# Design notebook: a minibinder against a hemerythrin-like domain

Target name: Hemerythrin-like domain-containing protein, from Alphaproteobacteria (possibly one domain of it)

Target sequence: MQWSQQMSVGIPEIDDDHKQLIRVINRLEADANDETRLHALRQSLRGLQRYAEFHFAREERVMAACDYPGLDEHKTEHRDFVARIAELNRRLAENPDHATSEVNDALLSFLKDWLTHHILIEDKAYQPYAEESPAAREAAKSFQAAEIWWGQ

Starting binder sequence: SLSAEERFDELLREYLRFLIRAKRTAGPALAAEIERALDEVDDAGFAEFFGDPERMLPALRRSYPRFRRRIARAQ

Co-folded model of the target and the binder:
């Protein structure tokens, strides 16, 4: 899966966050039939928990700062993502030798649906509000994915 | 040509394959060390190994040969 400009929401920090999700999908696909699959899956699930903490906080601050009317519905979808990742983590931890293929397939399906529904439709809906808002652009700068992920 | 991200992912996969295969034939003490190394990679998630490959490639390139030498000495 590759980034395309049609995925952009007009906020560079959020676009960079979404590019990391594409990287996760591509890593899981590359390792899906390899002996590294369990470790790629563990790394992805643990990384996605951290990703959700900062990325959704950034998105929600942006939507609040530009008074986006769909904020509460967006928060519900973000909570559903967090719950899904936590469930998949539990399933893998309970039975890693036998659950790896099932959890990997479920995670890939979920992330691809998330890209096509949440990012391309729901996040695009707030773009007109956010890209014209200096407050929203400032709110997006609160968290940098690289700063958090590289342990600054 | 491969991006820095793709080069990092390939090196990480190569490192993980090496550890997994070495663990299969390791004695108990070395197997425990290998398992801790695997856990460290897994605990880091994508944040430490995938977010900035230009910073992470040198660290991985240093760690991998060091571990290979230890495993070779123990076998």
């Amino acid at each position: 899966m590759q980034w395309s400009q049609q995925m952009s929401v007009g906020i560079p920090e959020i676009d960079d966050d979404h590019k990391q999700l594409i990287r996760v999908i591509n890593r899981l696909e590359a390792d899906a039939n390899d002996e590294t699959r369990l470790h790629a899956l563990r790394q992805s699930l643990r990384g996605l928990q951290r990703y959700a903490e900062f990325h959704f906080a950034r998105e929600e601050r942006v939507m609040a700062a530009c008074d986006y009317p769909g904020l509460d519905e967006h928060k519900t979808e973000h909570r559903d993502f967090v719950a899904r990742i936590a469930e998949l983590n539990r399933r893998l931890a309970e039975n890693p030798d036998h659950a790896t293929s099932e959890v990997n397939d479920a995670l890939l399906s979920f992330l691809k649906d998330w890209l096509t529904h949440h990012i391309l439709i729901e996040d695009k809906a707030y773009q007109p509000y956010a890209e014209e808002s200096p407050a929203a652009r400032e709110a997006a700068k609160s968290f940098q994915a690289a700063e958090i992920w590289w342990g600054q | 040509s491969l991006s820095a991200e793709e080069r990092f992912d390939e090196l990480l996969r190569e490192y993980l394959r090496f550890l997994i295969r070495a663990k299969r034939t390791a004695g108990p003490a070395l197997a425990a060390e290998i398992e801790r190394a695997l856990d460290e990679v897994d605990d880091a998630g994508f944040a430490e190994f995938f977010g900035d490959p230009e910073r992470m490639l040198p660290a991985l390139r240093r760690s991998y040969p060091r571990f290979r030498r230890r495993i070779a000495r123990a076998q």

Every structure and every outcome below was computed, with binding effects predicted by scoring modelled interfaces; nothing was measured.

## 1. Glu5Ala/Leu38Tyr

This mutant took one swap in helix 1 and one in helix 2 of the binder. The modelled interaction got far weaker, so the starting design stayed the incumbent. In it, the binder's Glu5 lay against the target's Arg23, and its Leu38 rested on the target's His39. With both swaps in place, the model no longer settled on a clear placement. Alanine lacks both the length and the negative charge of Glu5, which may have cost the contact with Arg23, though Tyr38 could equally be to blame.

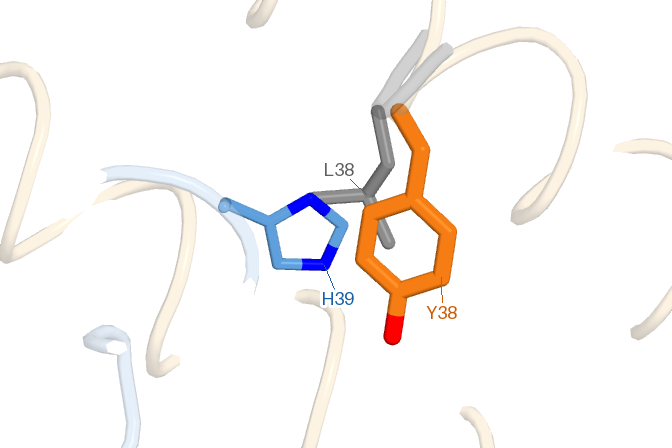
Leu38Tyr in close-up, with the old side chain in gray, the new one in orange and the target's His39 in blue. Only one of the repeated predictions is pictured each time, with dashes for its possible hydrogen bonds; the text counts only contacts that most of the models share.

## 2. Leu16Tyr/Arg55Ile

Here the swaps fell in helix 1 and helix 3. Computed binding went down sharply, and the incumbent was unchanged. Leu16 had nestled against the target's Thr36 and His39, while the binder's Arg55 lay along the target's Trp150. No dependable arrangement came back for the mutant, so its new contacts could not be read. Tyrosine is much bulkier than leucine and may not have fitted at position 16; the part played by Ile55 stayed unknown.

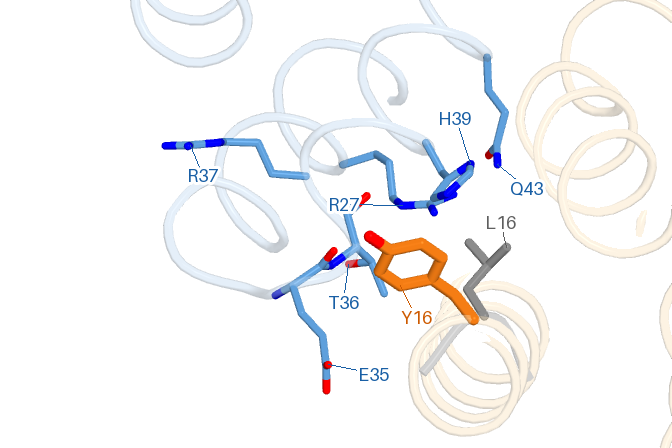
Leu16Tyr laid onto the earlier design's pose, near the target's Thr36, His39, Arg27, Glu35, Arg37 and Gln43.

## 3. Leu38Asp/Met56Phe

This mutant returned to position 38 in helix 2 and added a swap at position 56 in helix 3. It came out far behind in the prediction, and neither change was kept. The incumbent's Leu38 sat on the target's His39; its Met56 only grazed Trp150. The mutant's placement was too uncertain to compare contact by contact. Aspartate put a charge where a nonpolar side chain had rested, a likely handicap, but the paired swap left the cause open.

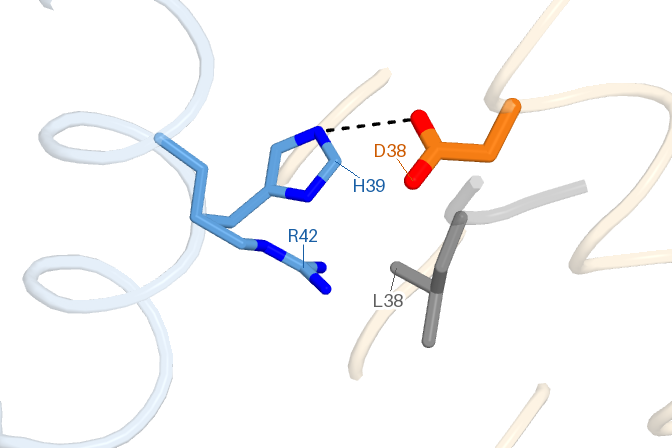
Leu38Asp in close-up, with the target's His39 and Arg42.

## 4. Glu5Asp/Asp42Phe

One swap shortened an acid in helix 1; the other replaced an acid in helix 2 with an aromatic ring. The modelled interaction got much weaker, and the incumbent stood. Asp42 had been busy: it hydrogen-bonded to the target's His39 and Gln43, packed against His39 and Arg42, and formed a salt bridge with Arg42. Glu5 lay on Arg23. The mutant gave no trustworthy pose. Phenylalanine has no charge to offer the target's Arg42, which probably hurt, although the shorter Asp5 may have contributed.

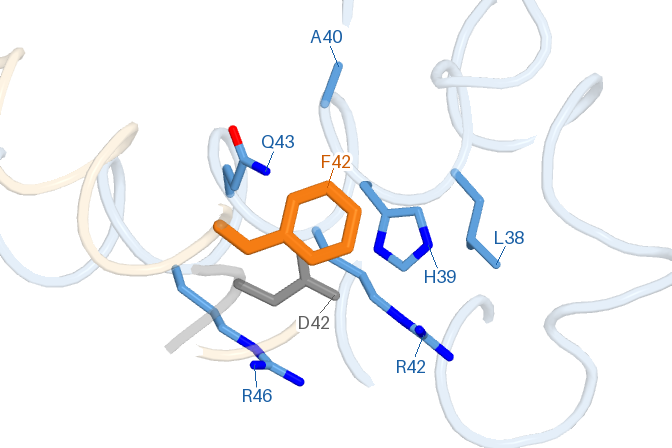
Asp42Phe laid onto the earlier design's pose, near the target's His39, Arg42, Gln43, Leu38, Ala40 and Arg46.

## 5. Arg17Thr/Glu48His

These swaps lay in helix 1 and helix 2. Computed binding dropped a long way, and both were discarded. In the incumbent, the binder's Arg17 formed a salt bridge with the target's Asp34 and packed on Glu35, whereas Glu48 made only passing contact with Trp149. The model could not place the mutant with confidence. Threonine is short and uncharged, so it could not have replaced the salt bridge to Asp34; whether His48 also did harm could not be separated out.

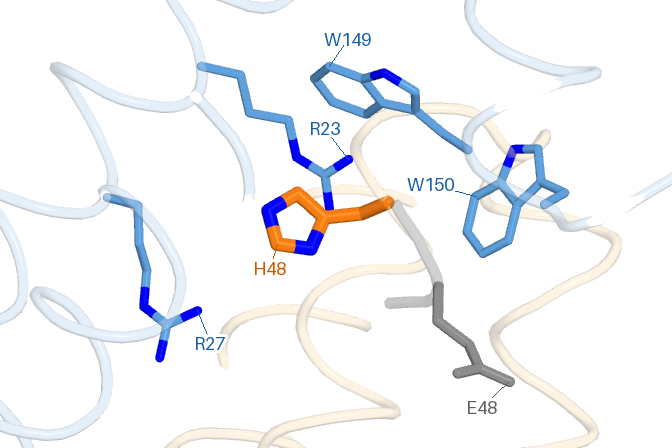
Glu48His laid onto the earlier design's pose, near the target's Arg23, Arg27, Trp149 and Trp150.

## 6. Arg17Phe/Phe50Met

Position 17 was tried again, now with a swap near the end of helix 2. The mutant landed far behind the incumbent in the prediction, which therefore carried on. Arg17 had its salt bridge with Asp34 to lose. Phe50 packed on the target's Arg23 and Arg27, and its backbone hydrogen-bonded to Arg23. Again no clear pose emerged. Like threonine before it, Phe17 had no positive charge for Asp34, a plausible weakness, but the loss of the ring at position 50 may have mattered too.

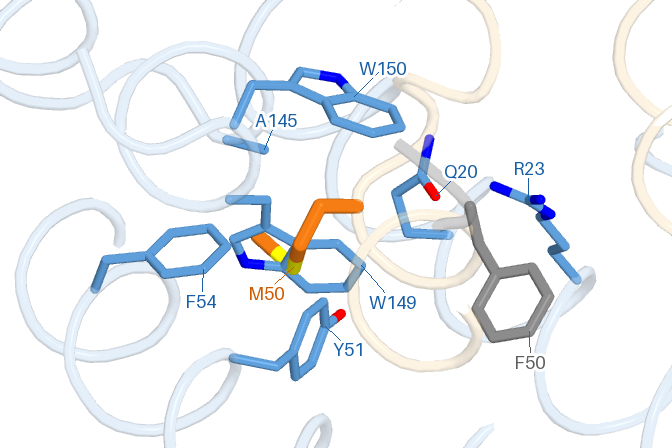
Phe50Met laid onto the earlier design's pose, near the target's Gln20, Arg23, Tyr51, Phe54, Ala145, Trp149 and Trp150.

## 7. Leu12Phe/Gly51Asn

One swap was in helix 1, the other in the loop between helices 2 and 3. The modelled interaction weakened greatly, and the incumbent remained the starting design. Neither original residue did much at the interface: Leu12 brushed the target's Arg27 and Gln43, and Gly51 brushed Gln20 and Arg23. Both replacements were larger, so crowding is possible. With no reliable pose for the mutant, the contacts did not settle the matter.

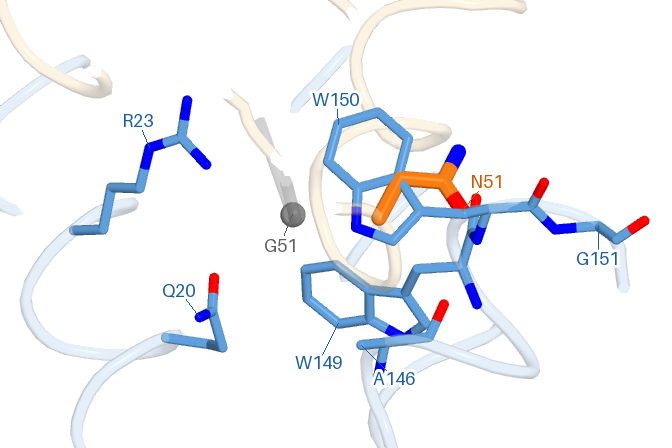
Gly51Asn laid onto the earlier design's pose, near the target's Gln20, Arg23, Ala146, Trp149, Trp150 and Gly151.

## 8. Phe46Ala/Phe67Met

This mutant trimmed a large ring in helix 2 and changed a helix 3 residue that had no steady contact with the target. It came out ahead in the prediction, and both swaps were carried forward as the new incumbent. Phe46 had packed on the target's Val24, Arg27, Gln43 and Ser44; Ala46 touched only Gln43 and Arg46. The binder shifted, however. Asp39 gained a salt bridge with Arg46, and Glu48 gained salt bridges with Arg23 and Arg27, while Asp9 lost its own with Arg23. Arg13 also moved away from the like-charged Arg27. The smaller side chain may have allowed this better-matched arrangement, though Met67 was not tested apart.

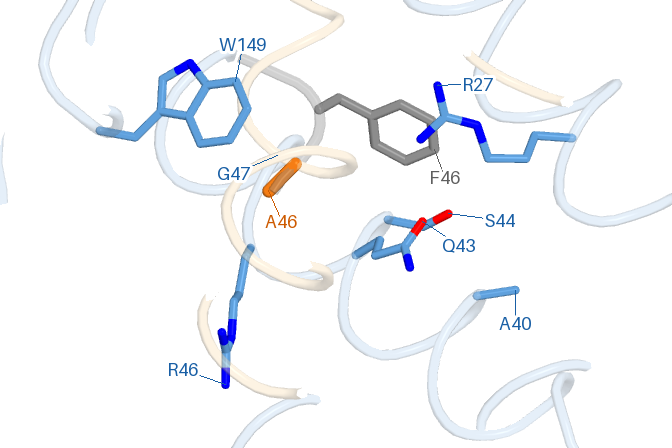
Phe46Ala in close-up, with the target's Gln43, Arg46, Arg27, Ala40, Ser44, Gly47 and Trp149.

## 9. Asp42Leu/Ala46Val

Both swaps sat in helix 2, one of them at the newly changed position 46. Computed binding fell heavily, so the incumbent kept Asp42 and Ala46. There, Asp42 hydrogen-bonded to the target's His39 and Gln43 and packed on both, while Ala46 lay against Gln43 and Arg46. No firm pose was found for the mutant. The side chain of leucine cannot hydrogen-bond, which may explain much of the drop; the slightly larger Val46 may also have counted.

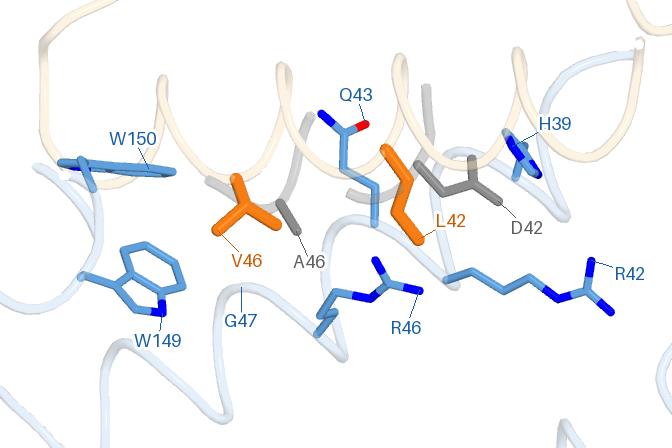
Asp42Leu and Ala46Val in close-up, with the target's His39, Arg42, Gln43, Arg46, Gly47, Trp149 and Trp150.

## 10. Arg13Tyr/Asp42Gln

The swaps were in helix 1 and helix 2. The mutant fell far behind in the prediction, and the incumbent held. This time the new contacts could be read. Arg13 had been only marginally in touch with the target's Asp31, yet Tyr13 packed on Arg27, Asp31 and Ala40 and hydrogen-bonded to Asp31. Gln42 still packed on His39 and Gln43 but lost Asp42's hydrogen bonds to them. The loss of negative charge at position 42, close to the target's arginines, may have outweighed the gains at 13.

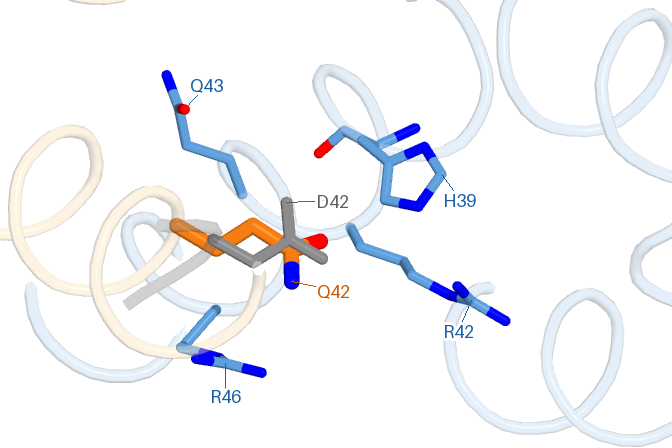
Asp42Gln in close-up, with the target's His39, Arg42, Gln43 and Arg46.

## 11. Phe49Tyr/Ala59Leu

One swap was in helix 2, the other in helix 3. Computed binding stayed about level, and the incumbent was retained. Phe49 had packed on the target's Val24, Ser44 and Gly47. Tyr49 packed on Arg23, Val24, Arg27 and Gln43, and its backbone hydrogen-bonded to Arg23. Residue 59 had no steady target contact before or after. Tyrosine kept an aromatic ring at position 49, which may be why little changed.

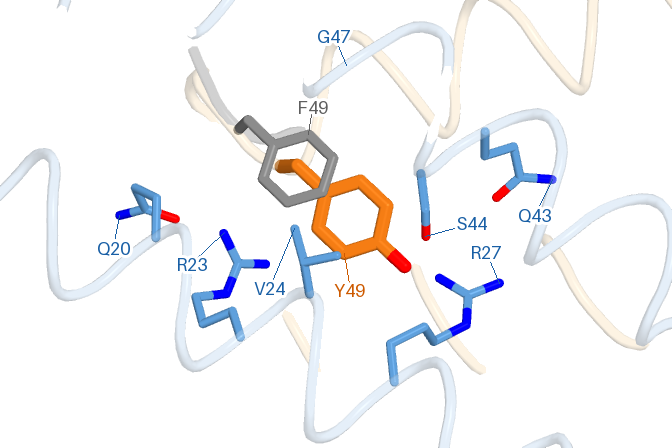
Phe49Tyr in close-up, with the target's Arg23, Val24, Arg27, Gln43, Gln20, Ser44 and Gly47.

## 12. Asp43Leu/Leu60Met

Here an acid in helix 2 became leucine, alongside a conservative swap in helix 3. The modelled interaction got far weaker, and the incumbent stayed put. Asp43 had formed a salt bridge with the target's Arg46. Leu43 packed on Arg46 and Trp150 instead, while residue 60 had no steady target contact in either design. The extra packing probably did not make up for the lost charge pairing, though Met60 cannot be ruled out.

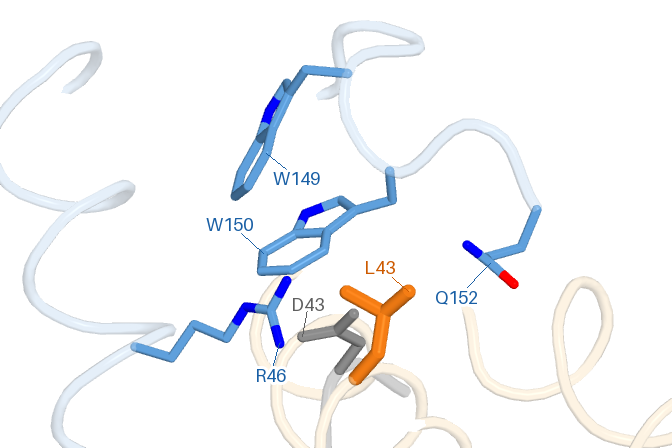
Asp43Leu in close-up, with the target's Arg46, Trp150, Trp149 and Gln152.

## 13. Leu16Ser/Phe49Ala

Both swaps shortened nonpolar side chains, one in helix 1 and one in helix 2. The prediction put the mutant far behind, so neither was adopted. Ser16 still met the target's Thr36 but lost His39; Ala49 kept Gly47 but lost Val24 and Ser44. Elsewhere, the salt bridge between Glu48 and Arg23 disappeared. Losing nonpolar bulk at two places is the likely reason, with no way to divide it between them.

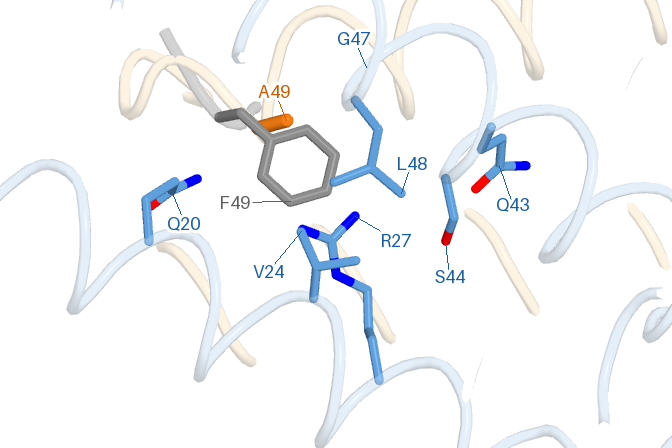
Phe49Ala in close-up, with the target's Val24, Ser44, Gly47, Gln20, Arg27, Gln43 and Leu48.

## 14. Glu48Ser/Pro58Ala

This mutant exchanged an acid in helix 2 for a small polar residue and a proline in helix 3 for alanine. The modelled interaction got stronger, and both swaps joined Phe46Ala/Phe67Met in a new incumbent. Glu48 had made salt bridges with the target's Arg23 and Arg27. Ser48 hydrogen-bonded to both, and its backbone also bonded to Arg23. Asp9 regained its salt bridge with Arg23, and Glu5 gained a hydrogen bond to Gln20. Asp42 lost its bond to Gln43. Serine's small size may have let neighboring acids approach the arginines, but Ala58, which had no steady target contact, may have helped as well.

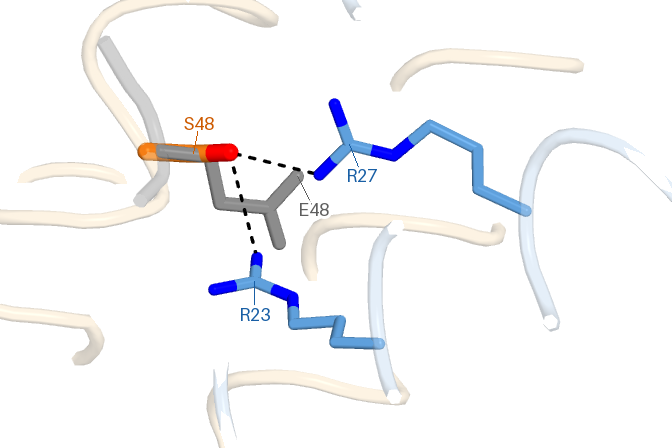
Glu48Ser in close-up, with the target's Arg23 and Arg27.

## 15. Leu11Phe/Arg61Gln

These swaps were in helix 1 and helix 3. Predicted binding was essentially unchanged, and the incumbent was kept. Neither residue steadily touched the target before or after, which fits the flat result. Some contacts did move: Asp42 regained its hydrogen bond to Gln43, while Glu5 lost both its hydrogen bond to Gln20 and its salt bridge with Arg23.

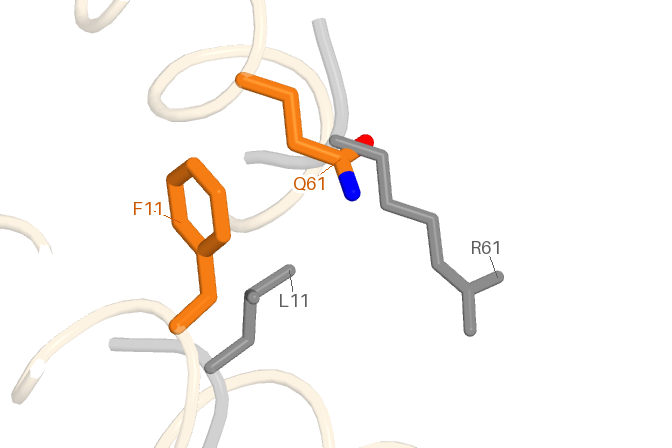
Leu11Phe and Arg61Gln in close-up, with no target residue near enough to be drawn.

## 16. Glu5Met/Asp42Asn

Two acids, in helices 1 and 2, were replaced by uncharged residues of similar size. Computed binding went down by a large margin, and the incumbent survived. Met5 still packed on the target's Arg23 but lost the hydrogen bond to Gln20 and the salt bridge with Arg23. Asn42 hydrogen-bonded to both His39 and Gln43, one bond more than Asp42 had, yet no longer packed on Arg42. The salt bridge from Asp39 to Arg46 was lost too. Missing negative charge beside the target's arginines is the likeliest common thread.

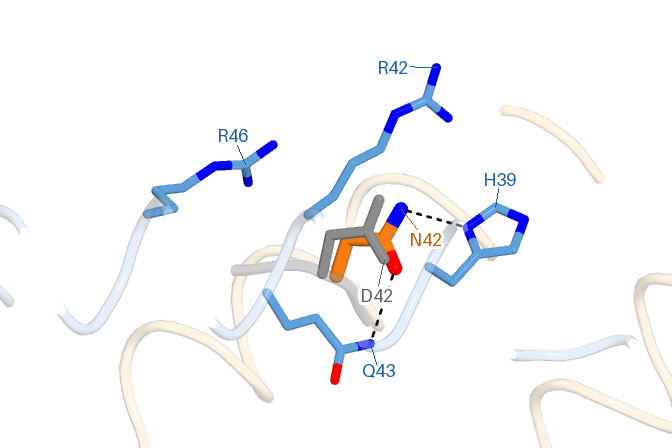
Asp42Asn in close-up, with the target's His39, Gln43, Arg42 and Arg46.

## 17. Phe18Tyr/Ala22Ser

Both swaps were in helix 1, and each added a hydroxyl group. The mutant came out far behind in the prediction, leaving the incumbent as it was. Neither Phe18 nor Ala22 had a steady contact with the target, and the mutant had no well-defined pose, so the contacts do not explain the drop. The added polarity may have disturbed the binder itself.

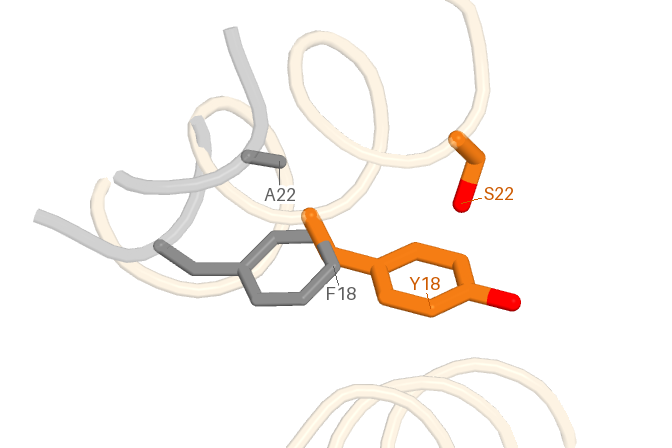
Phe18Tyr and Ala22Ser laid onto the earlier design's pose, with no target residue near enough to be drawn.

## Final design

The overall best was the mutant from trial 14, carrying Phe46Ala/Phe67Met/Glu48Ser/Pro58Ala. It came out far ahead of the starting design in the prediction, with a confidently modelled interface.

Final binder sequence: SLSAEERFDELLREYLRFLIRAKRTAGPALAAEIERALDEVDDAGAASFFGDPERMLAALRRSYPRMRRRIARAQ

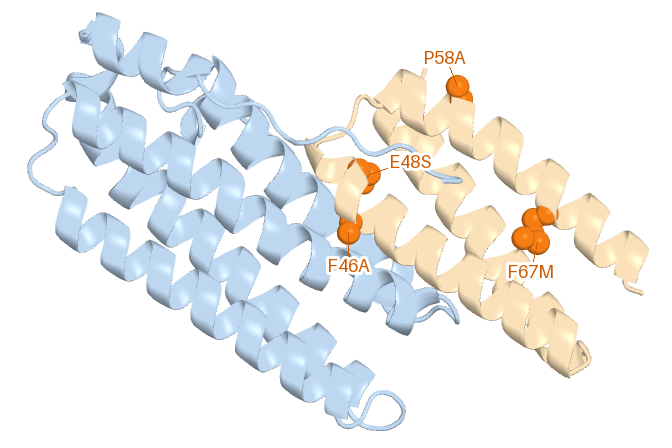
The whole final complex, with the target in pale blue, the binder in pale orange and the side chains that differ from the start as orange spheres.

## What this target wants from a binder

The predictions favored matching the target's charges. Near its Arg23 and Arg27, position 5 seemed to need both the length and the charge of glutamate, since alanine, aspartate and methionine all came with large drops. Asp42, beside the target's His39, Arg42 and Gln43, was the clearest case: phenylalanine, leucine, glutamine and asparagine all fared far worse, even when hydrogen bonds remained. Asp43 appeared to matter for Arg46. More acid was not always better, however, as Ser48 accompanied a gain while still bonding to both arginines.

On the target's acidic side, Arg17 suited Asp34, and neither threonine nor phenylalanine served in its place. In the final model, Arg13 paired with Asp31, and Arg21 and Arg24 with Glu35; of these three, only Arg13 was varied.

Nonpolar side chains were favored at Leu16 and Leu38, around Thr36 and His39. At 16, both a bulkier and a smaller, polar residue did badly; at 38, tyrosine and aspartate did. Position 49 tolerated either aromatic ring, but alanine there came with a loss. Position 46 favored small alanine over phenylalanine, and valine did not help.

What the predictions warn against is removing charge next to an oppositely charged target residue, putting polar groups where leucine rests, and assuming that added contacts mean stronger binding. Residues away from the target also deserve care, as the Phe18/Ala22 result suggests. Because every mutant carried two swaps, these lessons rest on recurring patterns, not on isolated effects.